# Side-chain swaps in a minibinder for a PemK/MazF family toxin

The target is a type II toxin-antitoxin system PemK/MazF family toxin from Hyphomicrobiales.

Target sequence: MAQRGKPRWSFLPVSTLPRPLNIAWCWFPLDEQPGTPGPKHRPTLVRALKLSPDGKMAAVEVTFGTSNAKFDSRPFDLIIQNSSSLDCAGLPQVTRFDLDITIWLPWASEFFTPREGYTSPITGYLDEASRMQLEALKVARRIHPERS

Starting binder: MKKKVIFRAYKPNGSEVVVEVDEEEFGGNGYLEKLTFGLLQSLALNFPKKSPEEIRELFFEYFKALLEDYRRRR

Structure prediction before any mutation:
Amino acid sequence: MAQRGKPRWSFLPVSTLPRPLNIAWCWFPLDEQPGTPGPKHRPTLVRALKLSPDGKMAAVEVTFGTSNAKFDSRPFDLIIQNSSSLDCAGLPQVTRFDLDITIWLPWASEFFTPREGYTSPITGYLDEASRMQLEALKVARRIHPERS
Amino acid sequence: MKKKVIFRAYKPNGSEVVVEVDEEEFGGNGYLEKLTFGLLQSLALNFPKKSPEEIRELFFEYFKALLEDYRRRR
């Protein structure tokens, strides 16, 4: 739909798309500039996918991961700490995902780039233990949608 | 006199909460058992400064709701 015949972003091939619950690394936007690649390369948890009408371009809904500690937490953060779970996801250290925060990003090389040692932005996926943590958090959110 | 332990939470070393479940009551490696362990892992990680008693209270609150959700989905 670009008026000059070129899309704004250099979209990656649809055949390279992650699946939901994969981990993909991206230059995650700053809050003040949500439409632009950010300054830090961060792991993200893929939540959903969507395609353009012609099927040639895609976007992914993601939650970014951080290693920052919190002094108080809600049961809404997915925290991956188990070494086998970290290895399965390709996460280099304990990582937390705030499940209340999501953003749609173009599946494009300006946003998603491989981490060192990888040929794809995708480094892995949530193992069964991590998926069960996620499911338990979804139940907790239904019961205590605020500060539980 | 060994009572059948269906579900038990306790603090064996003074810092970490351990949970035991009777696999027969939960159907072994069933979905409910895995979901329960996921809940405990999530609570322990999200609330590192809460006392074991506080964690136990939160666990029972959420576990009751998790059981109700599980039963509705069967």
């Amino acid at each position: 739909m670009a008026q000059r015949g070129k899309p704004r972003w250099s979209f990656l091939p649809v055949s390279t798309l992650p699946r939901p619950l994969n981990i993909a690394w991206c230059w995650f936007p700053l809050d003040e500039q949500p439409g632009t690649p950010g300054p830090k390369h961060r792991p993200t948890l893929v939540r959903a996918l969507k395609l353009s009408p012609d099927g040639k371009m895609a976007a992914v809904e993601v939650t970014f991961g951080t290693s920052n500690a919190k002094f108080d937490s809600r049961p809404f953060d997915l925290i991956i700490q188990n070494s086998s779970s970290l290895d399965c996801a390709g996460l280099p250290q304990v990582t937390r995902f705030d499940l209340d925060i999501t953003i749609w990003l173009p599946w494009a090389s300006e946003f998603f780039t491989p981490r060192e040692g990888y040929t794809s932005p995708i480094t892995g996926y949530l193992d069964e233990a991590s998926r069960m943590q996620l499911e338990a958090l979804k139940v907790a959110r239904r019961i205590h949608p605020e500060r539980s | 006199m060994k009572k059948k332990v269906i579900f038990r939470a306790y603090k064996p070393n003074g810092s970490e909460v351990v949970v035991e479940v009777d696999e027969e009551e939960f159907g072994g490696n069933g979905y409910l058992e895995k979901l329960t362990f996921g809940l405990l892992q999530s609570l322990a990680l999200n609330f590192p400064k809460k006392s074991p008693e506080e964690i136990r209270e939160l666990f029972f609150e959420y576990f009751k709701a998790l059981l109700e959700d599980y039963r509705r989905r069967r």

Every structure and outcome here is a computed view of the interface, and none is a laboratory measurement.

## Y31K, L35V and D69E

Do Y31K, L35V and D69E make this a better binder? Yes, a far better one in the prediction. The binder's first helix still packs against the target's Met132 through position 31, and against Glu135 and Ala136 through position 35. On its second helix, the longer Glu69 keeps aspartate's contact with target Val139 and salt bridge to Arg142. Binder Arg73 gains a bridge to Glu135, which may help, though no single swap can take the credit. This mutant becomes the baseline.

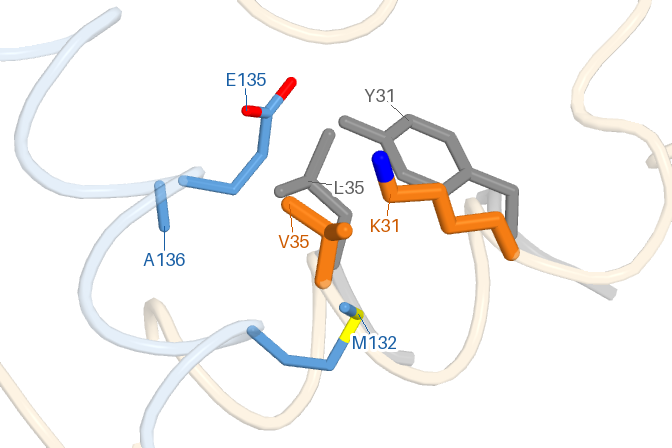
L35V and Y31K beside target Met132, Glu135 and Ala136, with old side chains gray, new ones orange and target residues blue. Each close-up shows one of several predicted models, with close polar atoms joined by dashes; the text goes by what most predictions agree on, which may be fewer bonds.

## S42A

Does S42A bring stronger binding than the baseline's? No, predicted binding weakens. Alanine still rests on target Leu137 from the first helix, but binder Lys31 loses touch with Met132. Removing the hydroxyl may subtly shift how the helix sits. Ser42 stays.

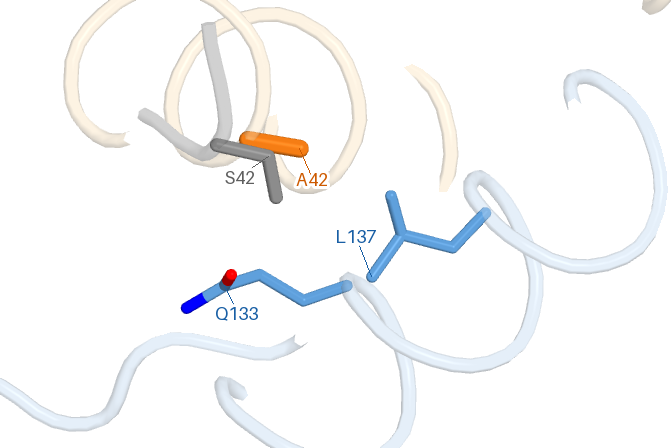
S42A with target Gln133 and Leu137.

## E23A, E69D and Y70Q

Are E23A, E69D and Y70Q a good idea or a bad one? Bad: expected binding drops sharply, and the binder has no reliable placement. Its loop residue Glu23 makes no lasting target contact, and Tyr70 only grazes Glu135. Shortening Glu69 could disturb the bridge to target Arg142, yet aspartate forms that bridge in the starting design, so the cause may lie elsewhere. The baseline stands.

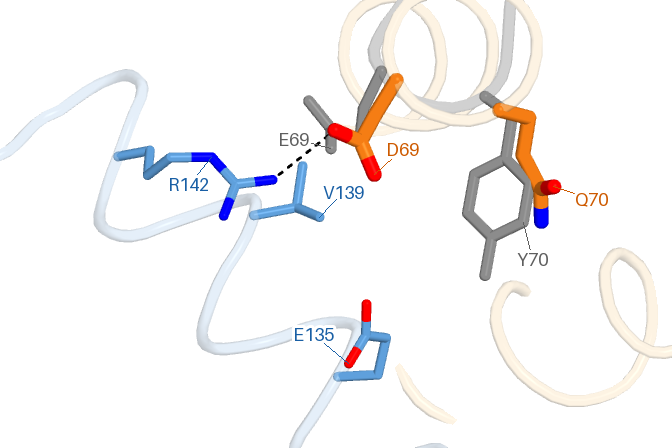
E69D and Y70Q with target Glu135, Val139 and Arg142.

## E61K, L66V and R74Q

Would ordering E61K, L66V and R74Q give you a better binder? No, the prediction is for a much worse one, with no dependable pose. Of these binder residues, only Leu66 holds a steady contact in the baseline, against target Val139. Valine's shorter reach is a suspect, but the charge changes could also matter. None is kept.

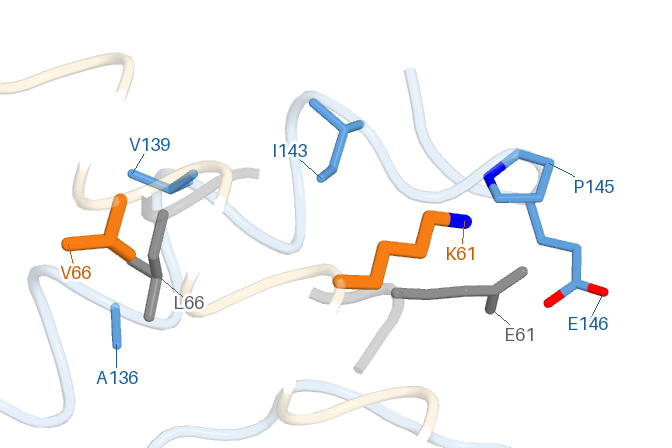
E61K and L66V near target Ala136, Val139 and Ile143.

## L66I

With L66I alone, would you call the binder stronger or weaker? Much weaker, as modelled, and its position becomes uncertain. Isoleucine is as large and oily as leucine but, like valine, branches close to the backbone. That shape may fit poorly in the second helix where it meets target Val139. Leu66 remains.

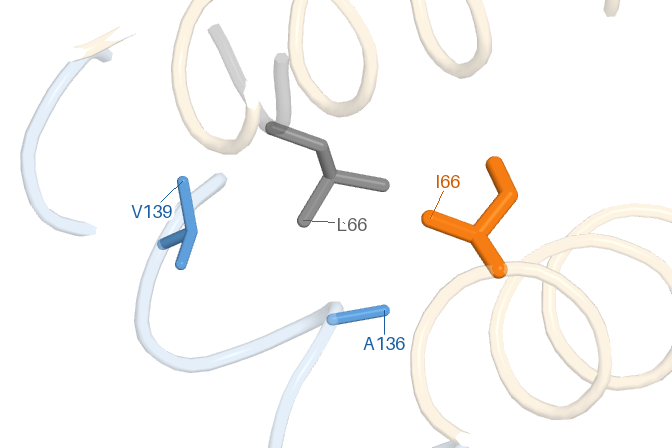
L66I overlaid on the baseline's pose, with target Ala136 and Val139.

## Y70E

Does the Y70E mutant retain, exceed or fall short of the baseline's binding? It is predicted to fall far short, with no settled pose. Binder Tyr70 merely brushes target Glu135, and a glutamate here could repel it. Since the mutant carrying Y70Q also fares badly, the ring itself may matter, perhaps by supporting the binder's fold. Tyrosine stays.

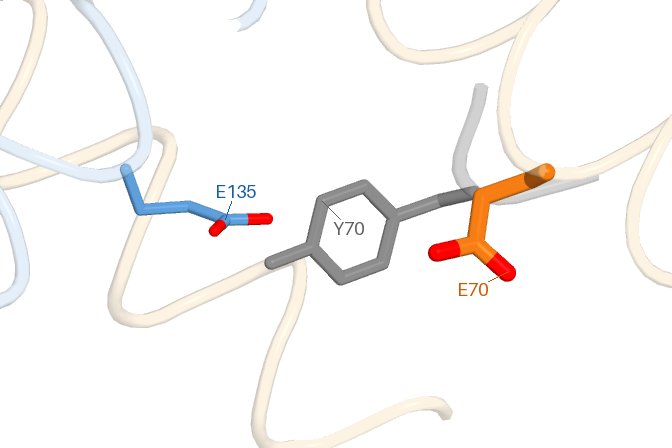
Y70E overlaid on the baseline's pose, with target Glu135.

## S42A, L45N and R73K

Do S42A, L45N and R73K improve the binder? No, it is predicted to be worse. Like leucine, binder Asn45 packs against target Ile79 and Gln81, and it adds hydrogen bonds to Gln81, Gln133 and the Ile79 backbone. Ala42 still touches Leu137, while Lys73 loses arginine's bridge to Glu135. S42A is already unfavorable alone, so we learn only that the extra hydrogen bonds do not rescue this combination, which is dropped.

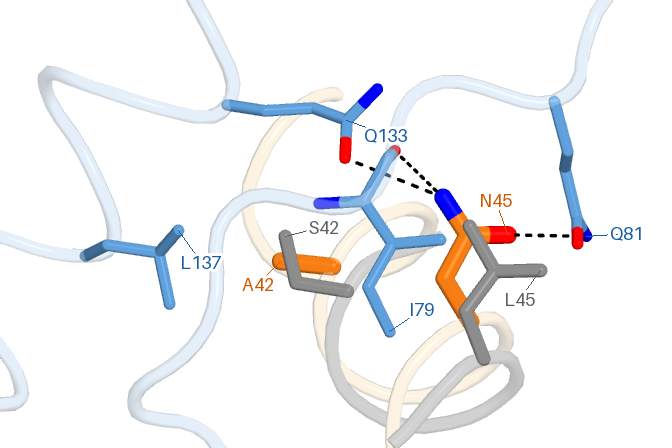
L45N and S42A with target Ile79, Gln81, Gln133 and Leu137.

## K31M, K34H and A65S

Do K31M, K34H and A65S strengthen binding? No, computed binding weakens greatly, and no convincing pose emerges. In the baseline, both binder lysines lie against target Met132, Lys34 forms a salt bridge with Glu128, and Ala65 rests on Ile143. Shorter, mostly neutral histidine would struggle to keep the bridge, and serine puts a hydroxyl at an oily contact. Either could contribute, and all three swaps are discarded.

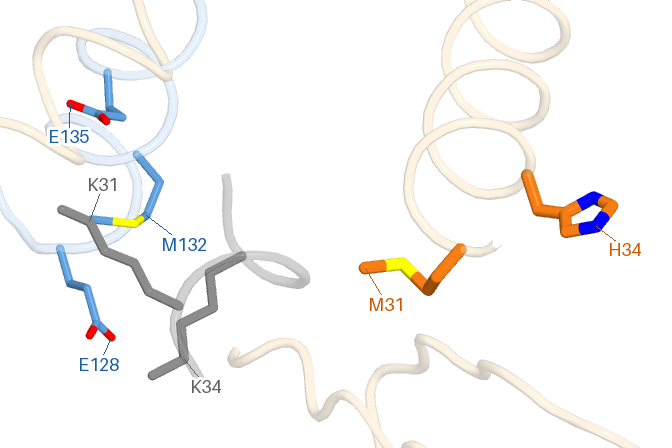
K34H and K31M overlaid on the baseline's pose, with target Glu128, Met132 and Glu135.

## G30E

What about G30E: good idea or bad? Good, as predicted affinity rises markedly. Neither glycine nor glutamate at binder position 30 holds a target contact, so the contacts do not explain it. Glutamate favors a helix more than flexible glycine does, and may steady the first helix. This mutant is the new baseline.

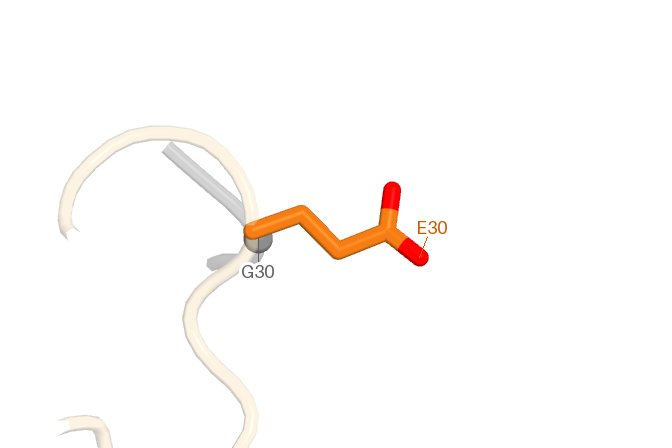
G30E, with no target residue near enough to draw.

## G38T

Would G38T be a better binder to order? No, it is expected to be far worse, and it finds no reliable pose. Binder Gly38, in the first helix, skims target Met132, Gln133 and Ala136. Having no side chain probably lets it approach closely, where a branched threonine would crowd the surface. Gly38 stays.

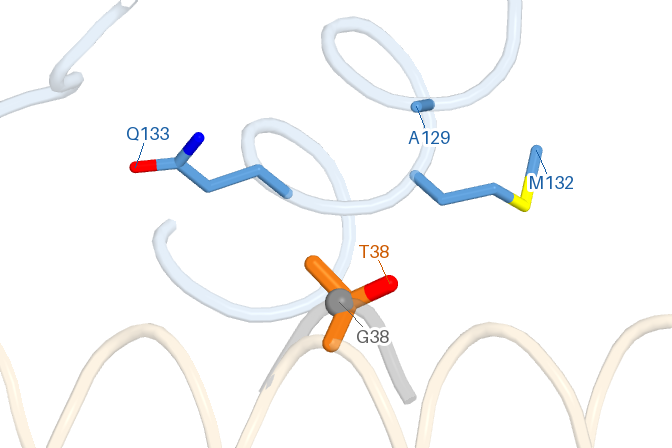
G38T with target Ala129, Met132 and Gln133.

## P52D, L66I and R73K

Do P52D, L66I and R73K leave the binder stronger or weaker? Much weaker, by prediction. Binder position 52 has no steady target contact either way, and Ile66 does pack on Val139 here. However, Lys73 again lacks the Glu135 bridge and binder Glu69 leaves Val139, although Asn46 gains a backbone hydrogen bond to target Asp72. The second helix's grip seems to loosen, consistent with L66I's poor showing alone. The baseline is unchanged.

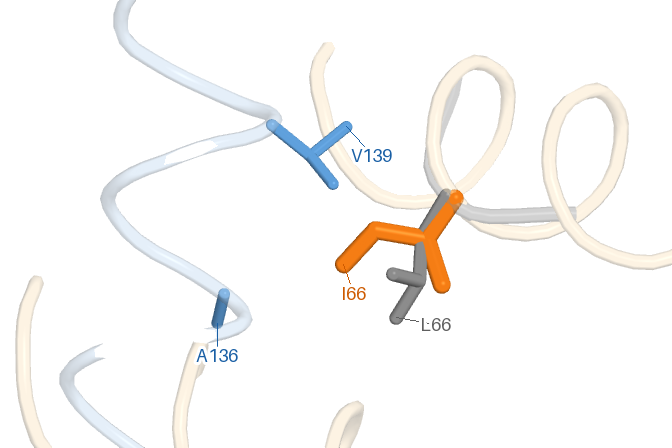
L66I with target Ala136 and Val139.

## S15K, T36S and F63W

Does a mutant with S15K, T36S and F63W retain, exceed or fall short of the baseline's binding? It roughly retains it in the prediction. These binder positions, in the second strand and the two helices, hold no target contact before or after, which probably explains the tolerance. The swaps are not carried forward.

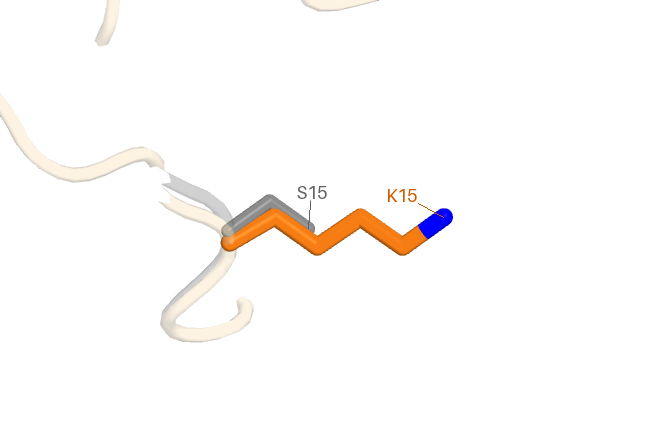
S15K, which has no target residue close enough to show.

## K11I, K49I and E61A

Do K11I, K49I and E61A make a better binder? No, a much worse one as modelled, with its placement unresolved. In the baseline, binder Lys49 packs against target Asp72 from a loop and shares a backbone hydrogen bond with it. Lys11 only grazes Gln81, as Glu61 does His144. Oily isoleucines may suit these polar neighbors poorly, but this mutant cannot separate the swaps. All are set aside.

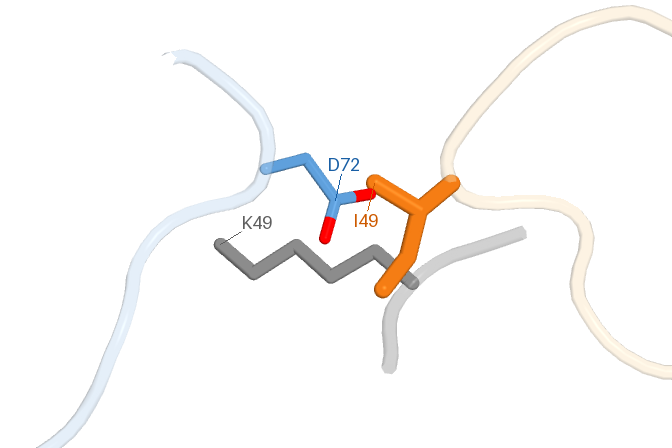
K49I overlaid on the baseline's pose, with target Asp72.

## K11I

Does K11I by itself bring stronger binding? No, predicted binding falls steeply and the pose is again uncertain, so this swap could account for the previous result. Losing a faint touch between the binder's first strand and target Gln81 explains little. More likely, a bulky, oily side chain is unwelcome here. Lys11 stays.

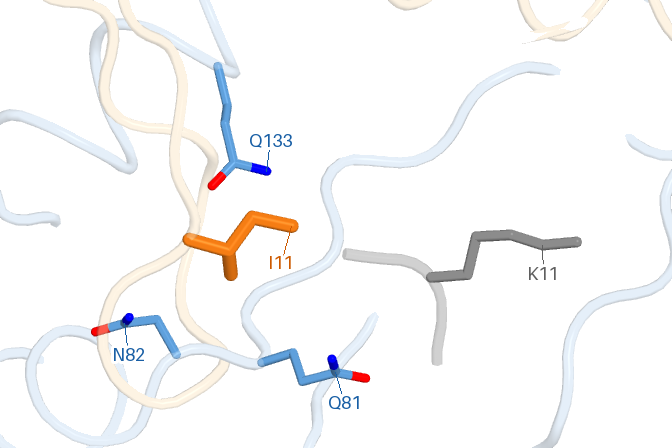
K11I overlaid on the baseline's pose, with target Gln81, Asn82 and Gln133.

## P12Y, V35Q and P48K

Are P12Y, V35Q and P48K good or bad for binding? Bad, with a large predicted drop. In the binder's loops, Tyr12 grazes target Gln81 just as proline does, and Lys48 gains a salt bridge to Asp72. But Gln35 lies against Met132, leaving valine's place on Glu135 and Ala136. Binder Glu69 also loses Val139, and Arg73 loses Glu135. Those losses seem to outweigh the new bridge, and the baseline stands.

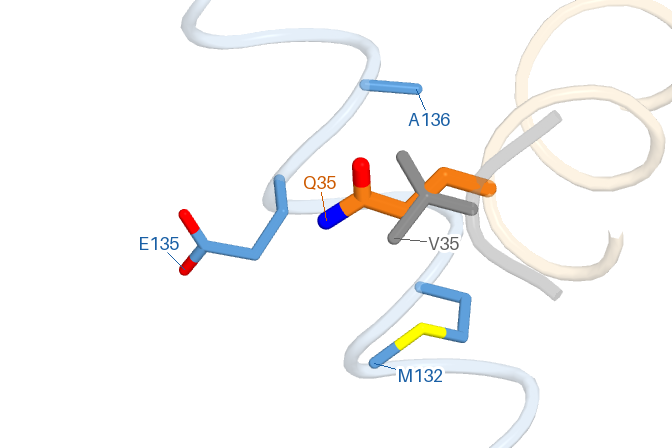
V35Q with target Met132, Glu135 and Ala136.

## K11G, F47W and K49N

Would ordering K11G, F47W and K49N get you a better binder? No, a roughly equivalent one is predicted. Binder Gly11 still brushes target Gln81, suggesting that K11I's trouble is the isoleucine more than the missing lysine. Trp47 trades phenylalanine's contacts with target Asp72 and Phe76 for Ser73 and Pro75. Asn49 lets go of Asp72, while binder Pro12 picks up Phe71. This region seems able to rearrange, but the swaps are not adopted.

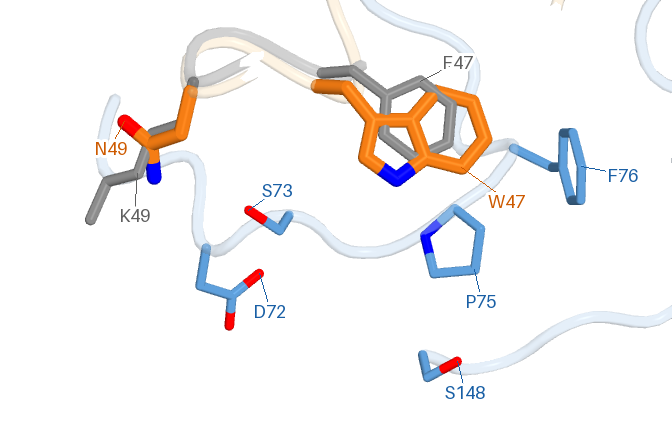
F47W and K49N with target Asp72, Ser73, Pro75 and Phe76.

## What this target wants

The best design carries G30E, Y31K, L35V and D69E. It is predicted to bind far better than the starting binder, with a confidently modelled interface.

Final binder: MKKKVIFRAYKPNGSEVVVEVDEEEFGGNEKLEKVTFGLLQSLALNFPKKSPEEIRELFFEYFKALLEEYRRRR

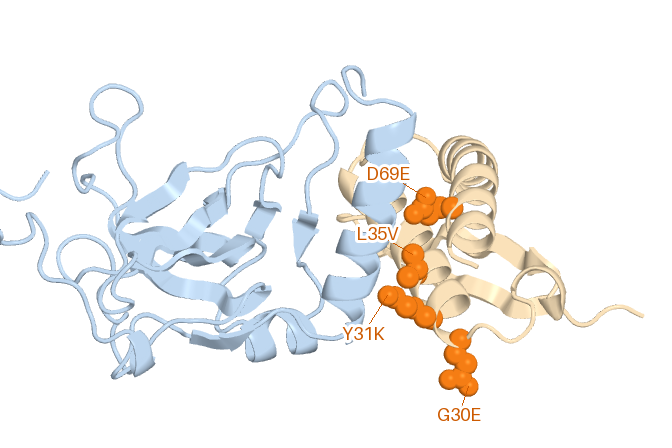
The final complex, with the target pale blue, the binder pale orange and side chains that differ from the start as orange spheres.

The predictions favor two binder helices laid against the target's helical surface from Glu128 to His144. On the first, they favor compact, nonpolar Val35 at Ala136, a side-chain-free Gly38, serine over alanine at Leu137, and glutamate over glycine at position 30. On the second, nonpolar Ala65 and Leu66 meet Ile143 and Val139, while aromatic Tyr62 covers Phe76, Ala140 and His144. Complementary charges accompany this packing: binder Lys34, Glu69 and Arg73 pair with target Glu128, Arg142 and Glu135, respectively.

Binder Leu43, Leu45, Asn46 and Phe47 supply oily and hydrogen-bonding contacts to the target's stretch from Lys70 to Gln81, where there appears to be some room for variation.

The predictions argue against isoleucine at binder positions 11 and 66, threonine at 38 and glutamate at 70. They also suggest that new hydrogen bonds or salt bridges may not pay when existing contacts along the helices are lost.